# Editing a minibinder against an archaeal Toprim domain protein

Target, a Toprim domain-containing protein from a Candidatus Bathyarchaeota archaeon (possibly one domain of it): MKINQKRKKAMDELVSLLKEIHCYVDVIIVEGARDIKALKNFGCQAEIETLAHVGLGDYELAEQIASRYNRVLILTDYDAEGICLNQKFSSIFEHKDVKIDKELRNRIRRLMTIIGVYAIESLDNIKENLNV

Starting minibinder, 79 residues: MERIKKKLEEVAKYKQFRGFEERIRRYLEQGAVSDEMAKKMFREQFRMIAEKRGIKLSEEEIEEMADIVVERLKKAIAQ

Co-folded model of the target and the binder:
């Protein structure tokens, strides 16, 4: 399979996954508003909560999420900071009755790696990446 | 049937269920999920709530509860 075809196939799979992701999780947790915009531009209809909250500590935010949702996808970036955020919130959620979908996070990471992007907000420009 | 509706009322006490029901109603209205997908999603939610709350539900009861809720939502949307 040619490299451009491989990236296009991975893109189609990611678009399809994001369009149906609300069927598999109750909420997606992202770092900030640009991540929300990027996911919605890909057709995501799931509830999205951001970690960028004024006036809430991490434990308070996690409690609010746990009181409203059962199945959570933590979709922070795949750089060092995003991995640290994922580990921190996963640890907090382990003490609450919620399910963290780690496999779905890993599937999205693998697709994004094939496409050549590593930040959720970068998905907004993914068509330009494929036109090279 | 009366037993199934009573169990559905027991599950419906929880905030997680009421929020979930409202989201599925919206998804059905928008064409974002099929009836069968909505039923599958309710079955999974009932299993999770039952486990968390110690409510005994058989798979047959879970299926009947999901059918009841989705049919009820479809009627409400058609109004």
């Amino acid at each position: 399979m040619k490299i451009n075809q491989k990236r296009k196939k991975a893109m189609d799979e990611l678009v399809s996954l994001l369009k149906e992701i609300h069927c598999y999780v109750d909420v997606i947790i992202v770092e900030g508003a640009r991540d929300i915009k990027a996911l919605k531009n890909f057709g995501c209809q799931a509830e999205i909560e951001t970690l960028a909250h004024v006036g809430l500590g991490d434990y308070e935010l996690a409690e609010q999420i746990a009181s409203r949702y059962n199945r959570v996808l933590i979709l922070t970036d795949y750089d060092a900071e995003g991995i640290c955020l994922n580990q921190k919130f996963s640890s907090i959620f382990e003490h609450k009755d919620v399910k963290i979908d780690k496999e779905l996070r890993n599937r999205i990471r693998r697709l994004m790696t094939i496409i050549g992007v590593y930040a959720i907000e970068s998905l907004d420009n993914i068509k330009e990446n494929l036109n090279v | 049937m009366e037993r199934i509706k009573k169990k559905l009322e027991e599950v419906a006490k929880y905030k997680q269920f009421r929020g979930f029901e409202e989201r599925i109603r919206r998804y059905l209205e928008q064409g974002a999920v099929s009836d069968e997908m909505a039923k599958k999603m309710f079955r999974e939610q009932f299993r999770m709530i039952a486990e968390k709350r110690g409510i005994k539900l058989s798979e047959e009861e879970i299926e009947e509860m999901a059918d009841i809720v989705v049919e009820r939502l479809k009627k409400a949307i058609a109004q």

The site spans target His22 to Asp26, Gln45 to Glu47, Ala66 to Arg71 and Lys96 to Lys99. On binder helix 2, Gln16 rests against target Ser67 and Arg68, Arg23 lies across Glu47 and Tyr69, Arg26 forms a salt bridge with Glu47, and Tyr27 meets His22. In the following loop, binder Ala32 makes a backbone hydrogen bond to target His22. On binder helix 3, Met37 and Met41 cover target Cys23, Met48 touches Asn70, Arg71 and Lys99, and Lys52 hydrogen-bonds to Asn70 and the Asp97 backbone.

All structures and outcomes here are computed, and none has been tested by experiment.

## Design 1: p.Lys15Arg/p.Met48Ile

Together, p.Lys15Arg/p.Met48Ile are predicted to stabilize the complex. On binder helix 2, Lys15 only grazes target Ser67 and Arg68, whereas Arg15 hydrogen-bonds to Ser67. Binder Ile48 keeps methionine's partners with a stiffer, branched side chain, and binder Gln45 gains hydrogen bonds to target Asp26 and Asn70. Neither edit can be credited alone. Both enter the baseline, the best design so far, on which each new edit is made.

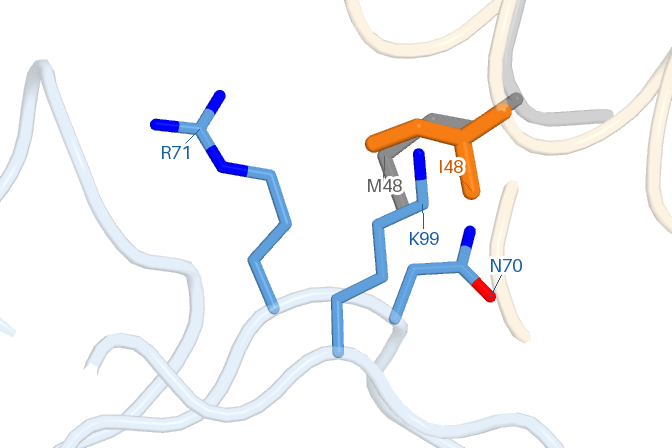
Binder p.Met48Ile beside target Asn70, Arg71 and Lys99, with the old side chain gray, the new one orange and target residues blue. In every panel, a dashed line is a polar contact in that particular model; the discussion ignores those that don't recur across predictions.

## Design 2: p.Gln16Pro

The predicted effect of p.Gln16Pro is negative. Binder Gln16 hydrogen-bonds to the backbone of target Ala66 and lies along Ser67 to Asn70. Proline reaches only Asn70, and binder Ala32 stops resting on target His22. Proline cannot donate a hydrogen bond and may also distort helix 2. The baseline stands.

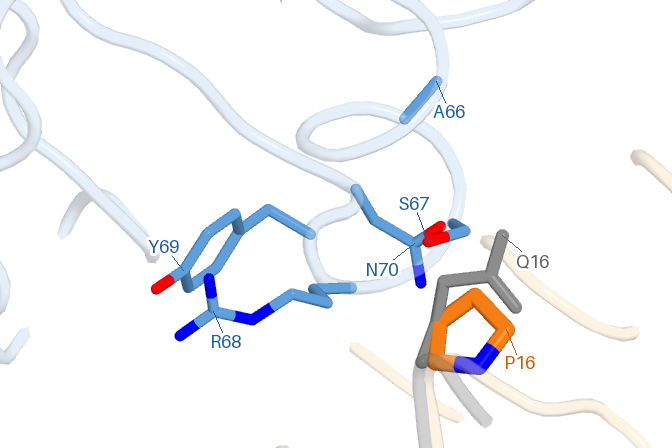
Binder p.Gln16Pro beside target Ala66 to Asn70.

## Design 3: p.Tyr27Trp

The edit p.Tyr27Trp is predicted to destabilize the complex and is dropped. Either ring contacts target His22, but with tryptophan, binder Ala32 loses its packing against that histidine. The bulkier ring may fit this corner less well.

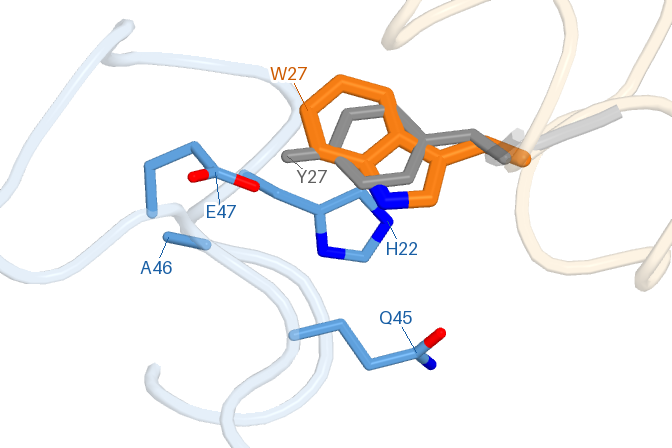
Binder p.Tyr27Trp with target His22 and Gln45 to Glu47.

## Design 4: p.Arg23Met

For p.Arg23Met, the predicted effect is strongly negative. In the baseline, binder Arg23 forms a salt bridge with target Asp26 while lying against Glu47 and Tyr69. With methionine, the binder cannot be placed reliably. This acidic patch probably favors a positive charge, so arginine stays.

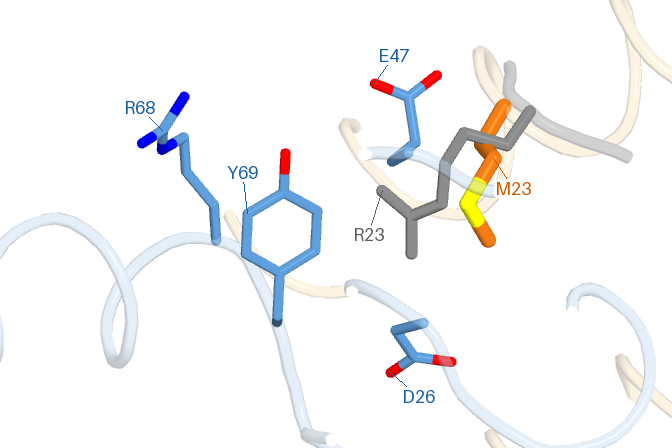
Binder p.Arg23Met among target Asp26, Glu47, Arg68 and Tyr69.

## Design 5: p.Met41Ile

The helix 3 edit p.Met41Ile is predicted to destabilize the complex. Binder Met41 sits against target Cys23, while the variant has no dependable docking arrangement. A shorter, branched side chain may lack the reach needed here, despite being similarly hydrophobic. The baseline keeps methionine.

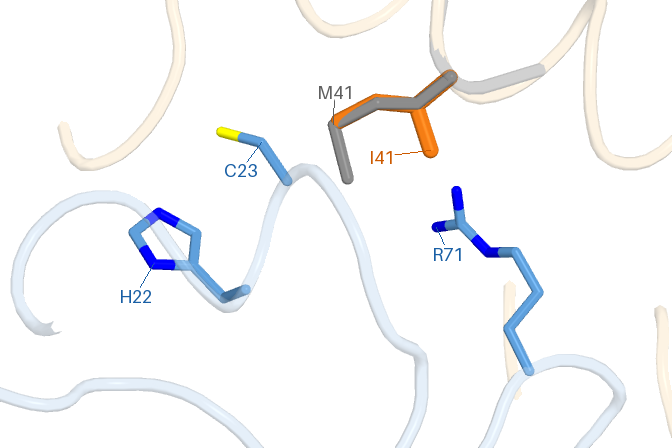
Binder p.Met41Ile near target His22, Cys23 and Arg71.

## Design 6: p.Arg23Leu

With p.Arg23Leu, the predicted effect is negative, and the baseline is unchanged. Leucine preserves contact with target Glu47 and Tyr69, and binder Phe20 now touches target Asp26, but the salt bridge is gone. Nonpolar packing apparently cannot replace the charge pair. The contacts leave unclear why leucine costs less than methionine.

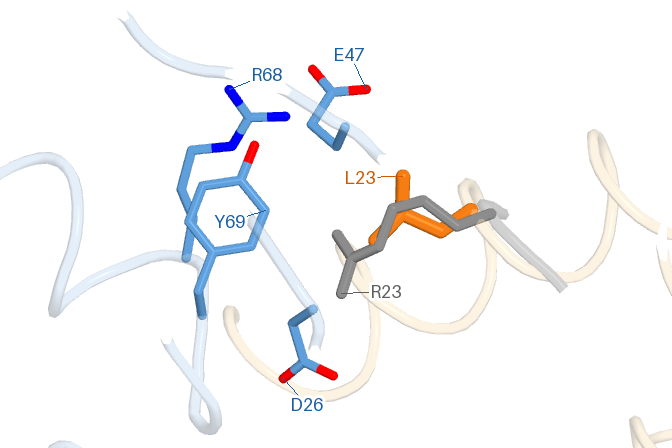
Binder p.Arg23Leu among target Asp26, Glu47, Arg68 and Tyr69.

## Design 7: p.Arg23Glu/p.Tyr27Arg

The pair p.Arg23Glu/p.Tyr27Arg is predicted to destabilize the complex greatly and is discarded. No trustworthy placement emerges. Binder Glu23 would face the like charges of target Asp26 and Glu47, and binder Arg27 removes the aromatic ring beside target His22. Either change could be responsible.

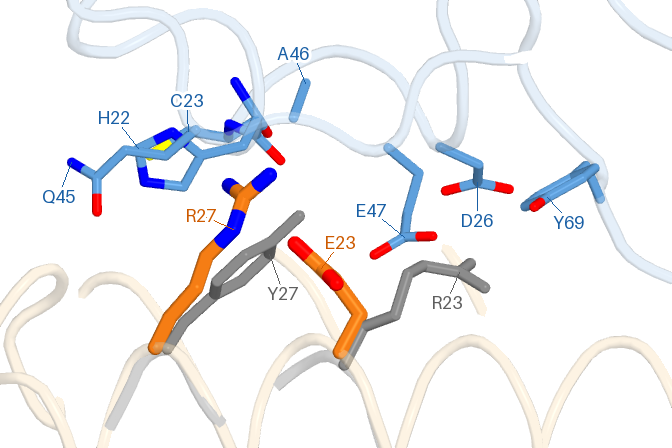
Binder p.Arg23Glu/p.Tyr27Arg, laid onto the baseline's pose, near target His22, Asp26, Glu47 and Tyr69.

## Design 8: p.Arg23Asp/p.Ala32Gln

A large negative effect is predicted for p.Arg23Asp/p.Ala32Gln, so neither edit is kept. The binder's position becomes uncertain. Aspartate plausibly repels the target acids that arginine complements, though the bulk of glutamine in the binder loop beside target His22 may also contribute.

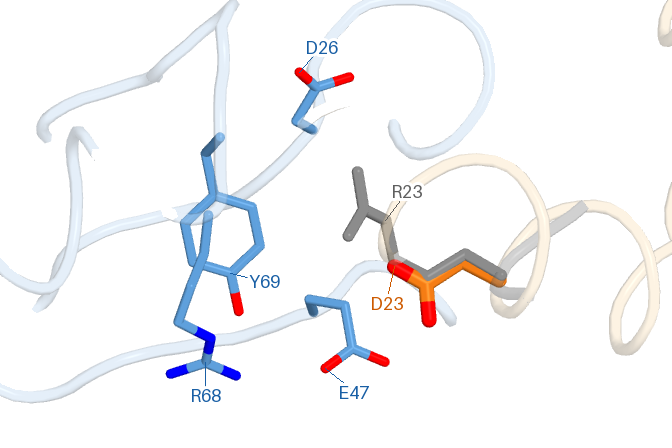
Binder p.Arg23Asp, laid onto the baseline's pose, near target Asp26, Glu47, Arg68 and Tyr69.

## Design 9: p.Ile49Ser

The edit p.Ile49Ser is predicted to stabilize the complex and joins the baseline. At this helix 3 position, both isoleucine and the small, polar serine only brush target Asn70, and binder Ile48 loses contact with target Lys99. The contacts do not explain the gain.

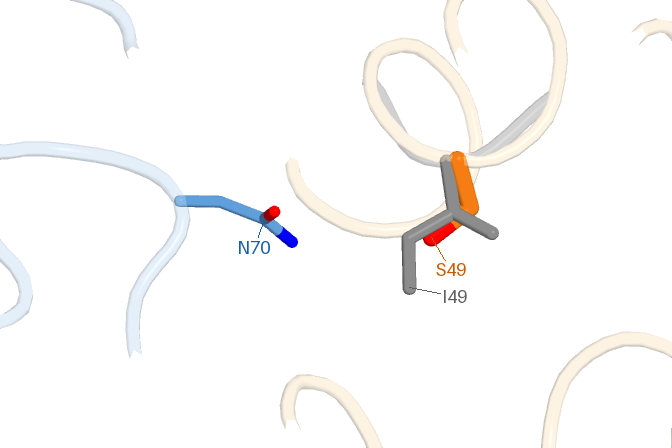
Binder p.Ile49Ser beside target Asn70.

## Design 10: p.Lys5Glu/p.Ala32Ser

The predicted effect of p.Lys5Glu/p.Ala32Ser is positive, and both edits carry forward. Binder Ser32 keeps the backbone hydrogen bond to target His22 and trades alanine's packing there for a hydrogen bond to target Gln45. Binder Gln45 also settles against target Asn70, and binder Ile48 regains target Lys99. Position 5, on helix 1, has no lasting target contact before or after. Serine's hydroxyl offers a plausible explanation, but the edits are not tested separately.

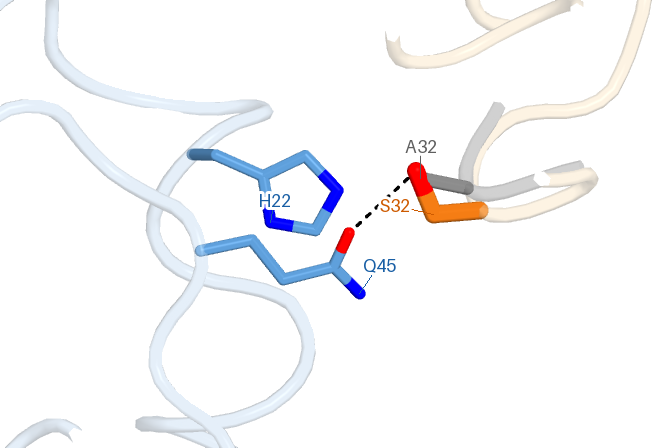
Binder p.Ala32Ser with target His22 and Gln45.

## Design 11: p.Tyr27Leu/p.Glu44Gln

Combining p.Tyr27Leu/p.Glu44Gln is predicted to destabilize the complex severely. In the baseline, binder Tyr27 contacts target His22, and Glu44 on binder helix 3 contacts target Arg71. The variant finds no convincing position and is set aside. Losing the ring, losing a negative charge near basic target residues, or both could account for this.

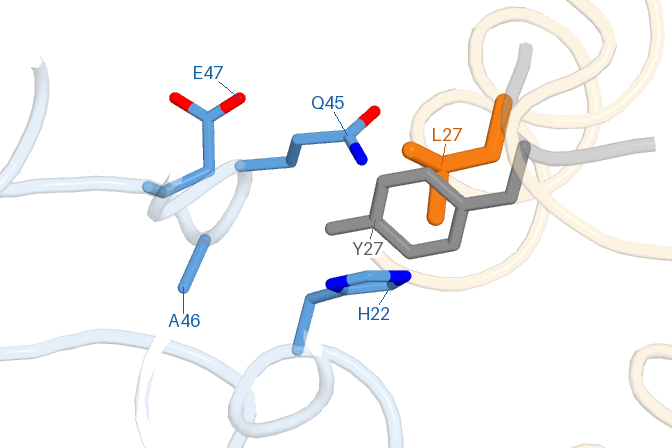
Binder p.Tyr27Leu with target His22 and Gln45 to Glu47.

## Design 12: p.Gln16Met/p.Met37Phe

For p.Gln16Met/p.Met37Phe, the predicted effect is strongly negative, with no reliable model of the complex. Binder Met16 cannot reproduce glutamine's hydrogen bonds to the backbone of target Ala66 and Ser67. Binder Phe37 puts a rigid ring where flexible methionine meets target Cys23. Their shares are unknown, and the baseline holds.

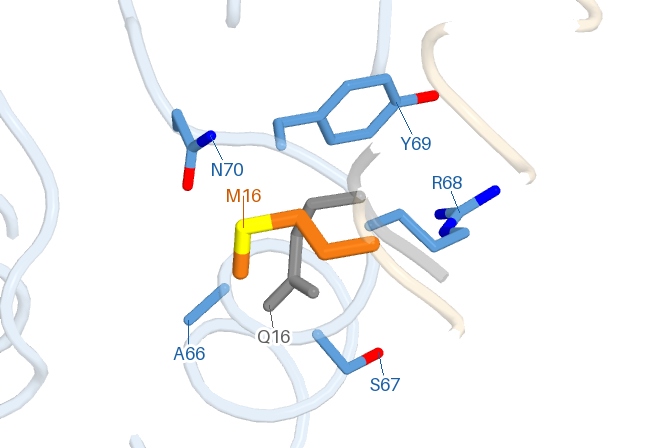
Binder p.Gln16Met beside target Ala66 to Asn70.

## Design 13: p.Tyr27Trp

On the current baseline, p.Tyr27Trp is predicted to destabilize the complex greatly. Where tyrosine rests on target His22, tryptophan now leaves the binder without a dependable placement. Together with design 3, this suggests that aromatic character is insufficient and that tyrosine's size or hydroxyl matters. Tyrosine remains.

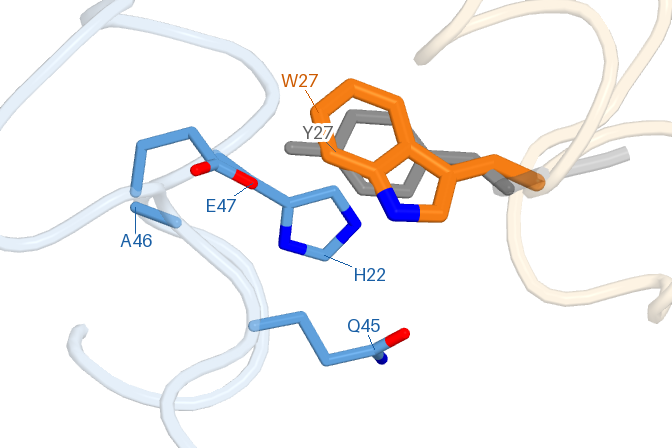
Binder p.Tyr27Trp near target His22 and Gln45 to Glu47.

## Design 14: p.Gln16Pro

Repeating p.Gln16Pro on this baseline gives a large negative predicted effect. Proline touches target Arg68 and Tyr69 but loses the hydrogen bonds to the Ala66 and Ser67 backbone. Binder Arg15 leaves target Arg68, and binder Gln45 stops packing against target Asn70. New contacts from binder Tyr14 to target Asn70 and binder Ser32 to target His22 apparently fail to compensate. The edit is dropped.

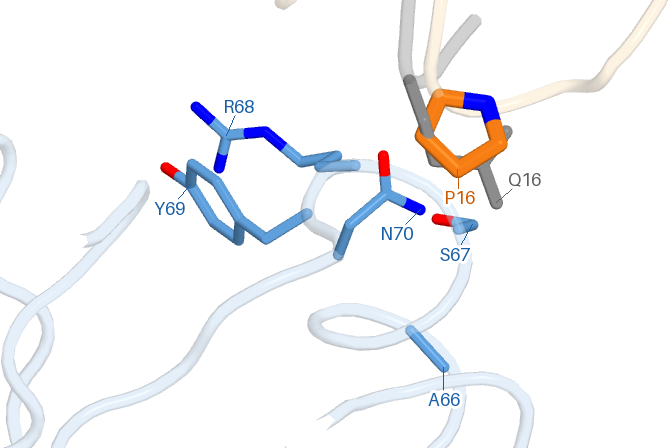
Binder p.Gln16Pro alongside target Ala66 to Asn70.

## Design 15: p.Gln16Glu/p.Ser49Glu

The edits p.Gln16Glu/p.Ser49Glu are predicted to destabilize the complex sharply and are not retained. Binder Glu16 still touches target Ser67 and Arg68 but makes no hydrogen bond to the target backbone, probably because a carboxylate lacks the amide's donor. Binder Glu49 gains a hydrogen bond to target Asn70 as binder Gln45 loses its hold there, so the two may compete. Either edit could drive the loss.

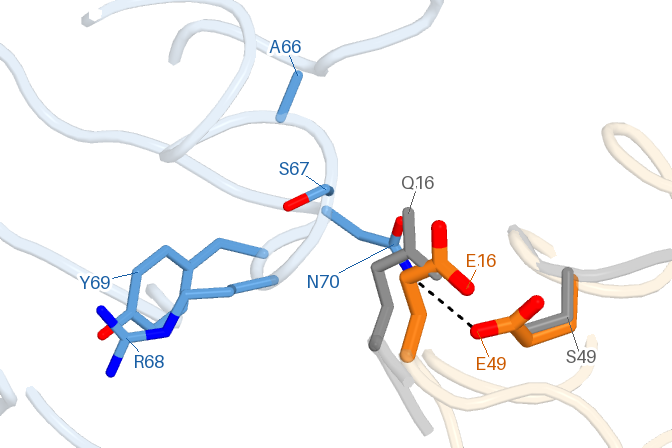
Binder p.Gln16Glu/p.Ser49Glu around target Ala66 to Asn70.

## Design 16: p.Gln30Lys

A positive effect is predicted for p.Gln30Lys, which enters the baseline. Both side chains, on helix 2, only skim target Gln45, and binder Gln45 loses its packing against target Asn70. The added positive charge might suit the acidic surface around target Glu47, but no contact accounts for the improvement.

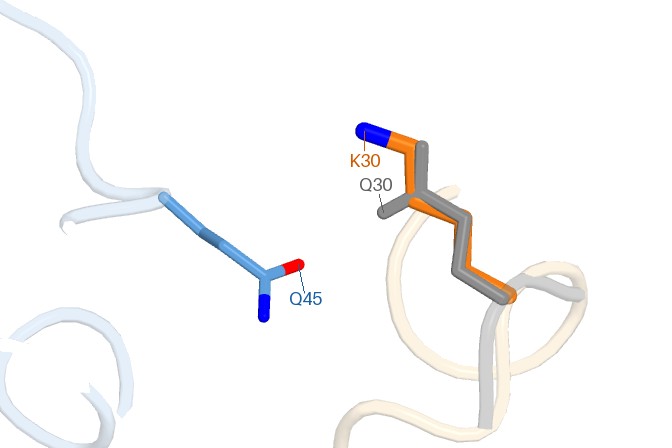
Binder p.Gln30Lys beside target Gln45.

## Design 17: p.Gln16Pro/p.Tyr27Trp

Together, p.Gln16Pro/p.Tyr27Trp are predicted to destabilize the complex greatly, and the baseline stands. The binder has no reliable docked position. Each edit is unfavorable alone, and the pair probably disturbs both the hydrogen bond to target Ala66 and the fit at target His22.

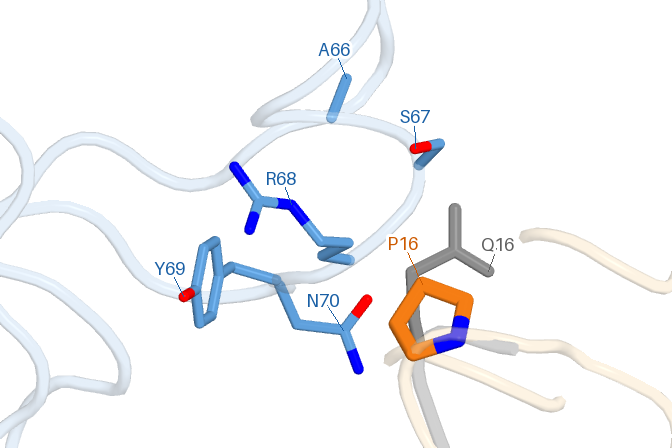
Binder p.Gln16Pro next to target Ala66 to Asn70.

## The resulting binder

The best overall is design 16, carrying p.Lys5Glu/p.Lys15Arg/p.Gln30Lys/p.Ala32Ser/p.Met48Ile/p.Ile49Ser. Its predicted effect relative to the start is strongly positive, and its interface is modelled with confidence.

Final sequence: MERIEKKLEEVAKYRQFRGFEERIRRYLEKGSVSDEMAKKMFREQFRISAEKRGIKLSEEEIEEMADIVVERLKKAIAQ

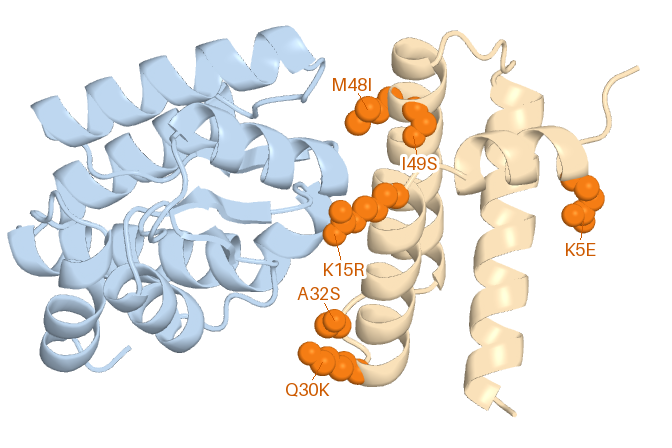
The whole final complex, with the target pale blue, the binder pale orange and side chains that differ from the start as orange spheres.

## What the predictions favor

On binder helix 2, the predictions favor glutamine at 16 to donate a hydrogen bond to the target Ala66 backbone, arginine at 23 to pair with target Asp26 while covering Glu47 and Tyr69, and tyrosine at 27 against target His22. Binder Arg26 bridges to target Glu47, though no edit tests it.

On helix 3, they favor flexible methionine over target Cys23, with direct evidence at 41 and only a paired edit at 37. In the final model, binder Glu44 pairs with target Lys99, binder Gln45 hydrogen-bonds to target Asp26 and Asn70, and binder Ile48 and Lys52 also engage Asn70. In the loop, binder Ser32 hydrogen-bonds to target His22 and Gln45.

The predicted gains come from conservative edits or from positions with little target contact. The predictions argue against proline at 16, uncharged replacements at 23, tryptophan at 27 and isoleucine at 41, and, on the evidence of paired edits, against acidic side chains at 16 or 23.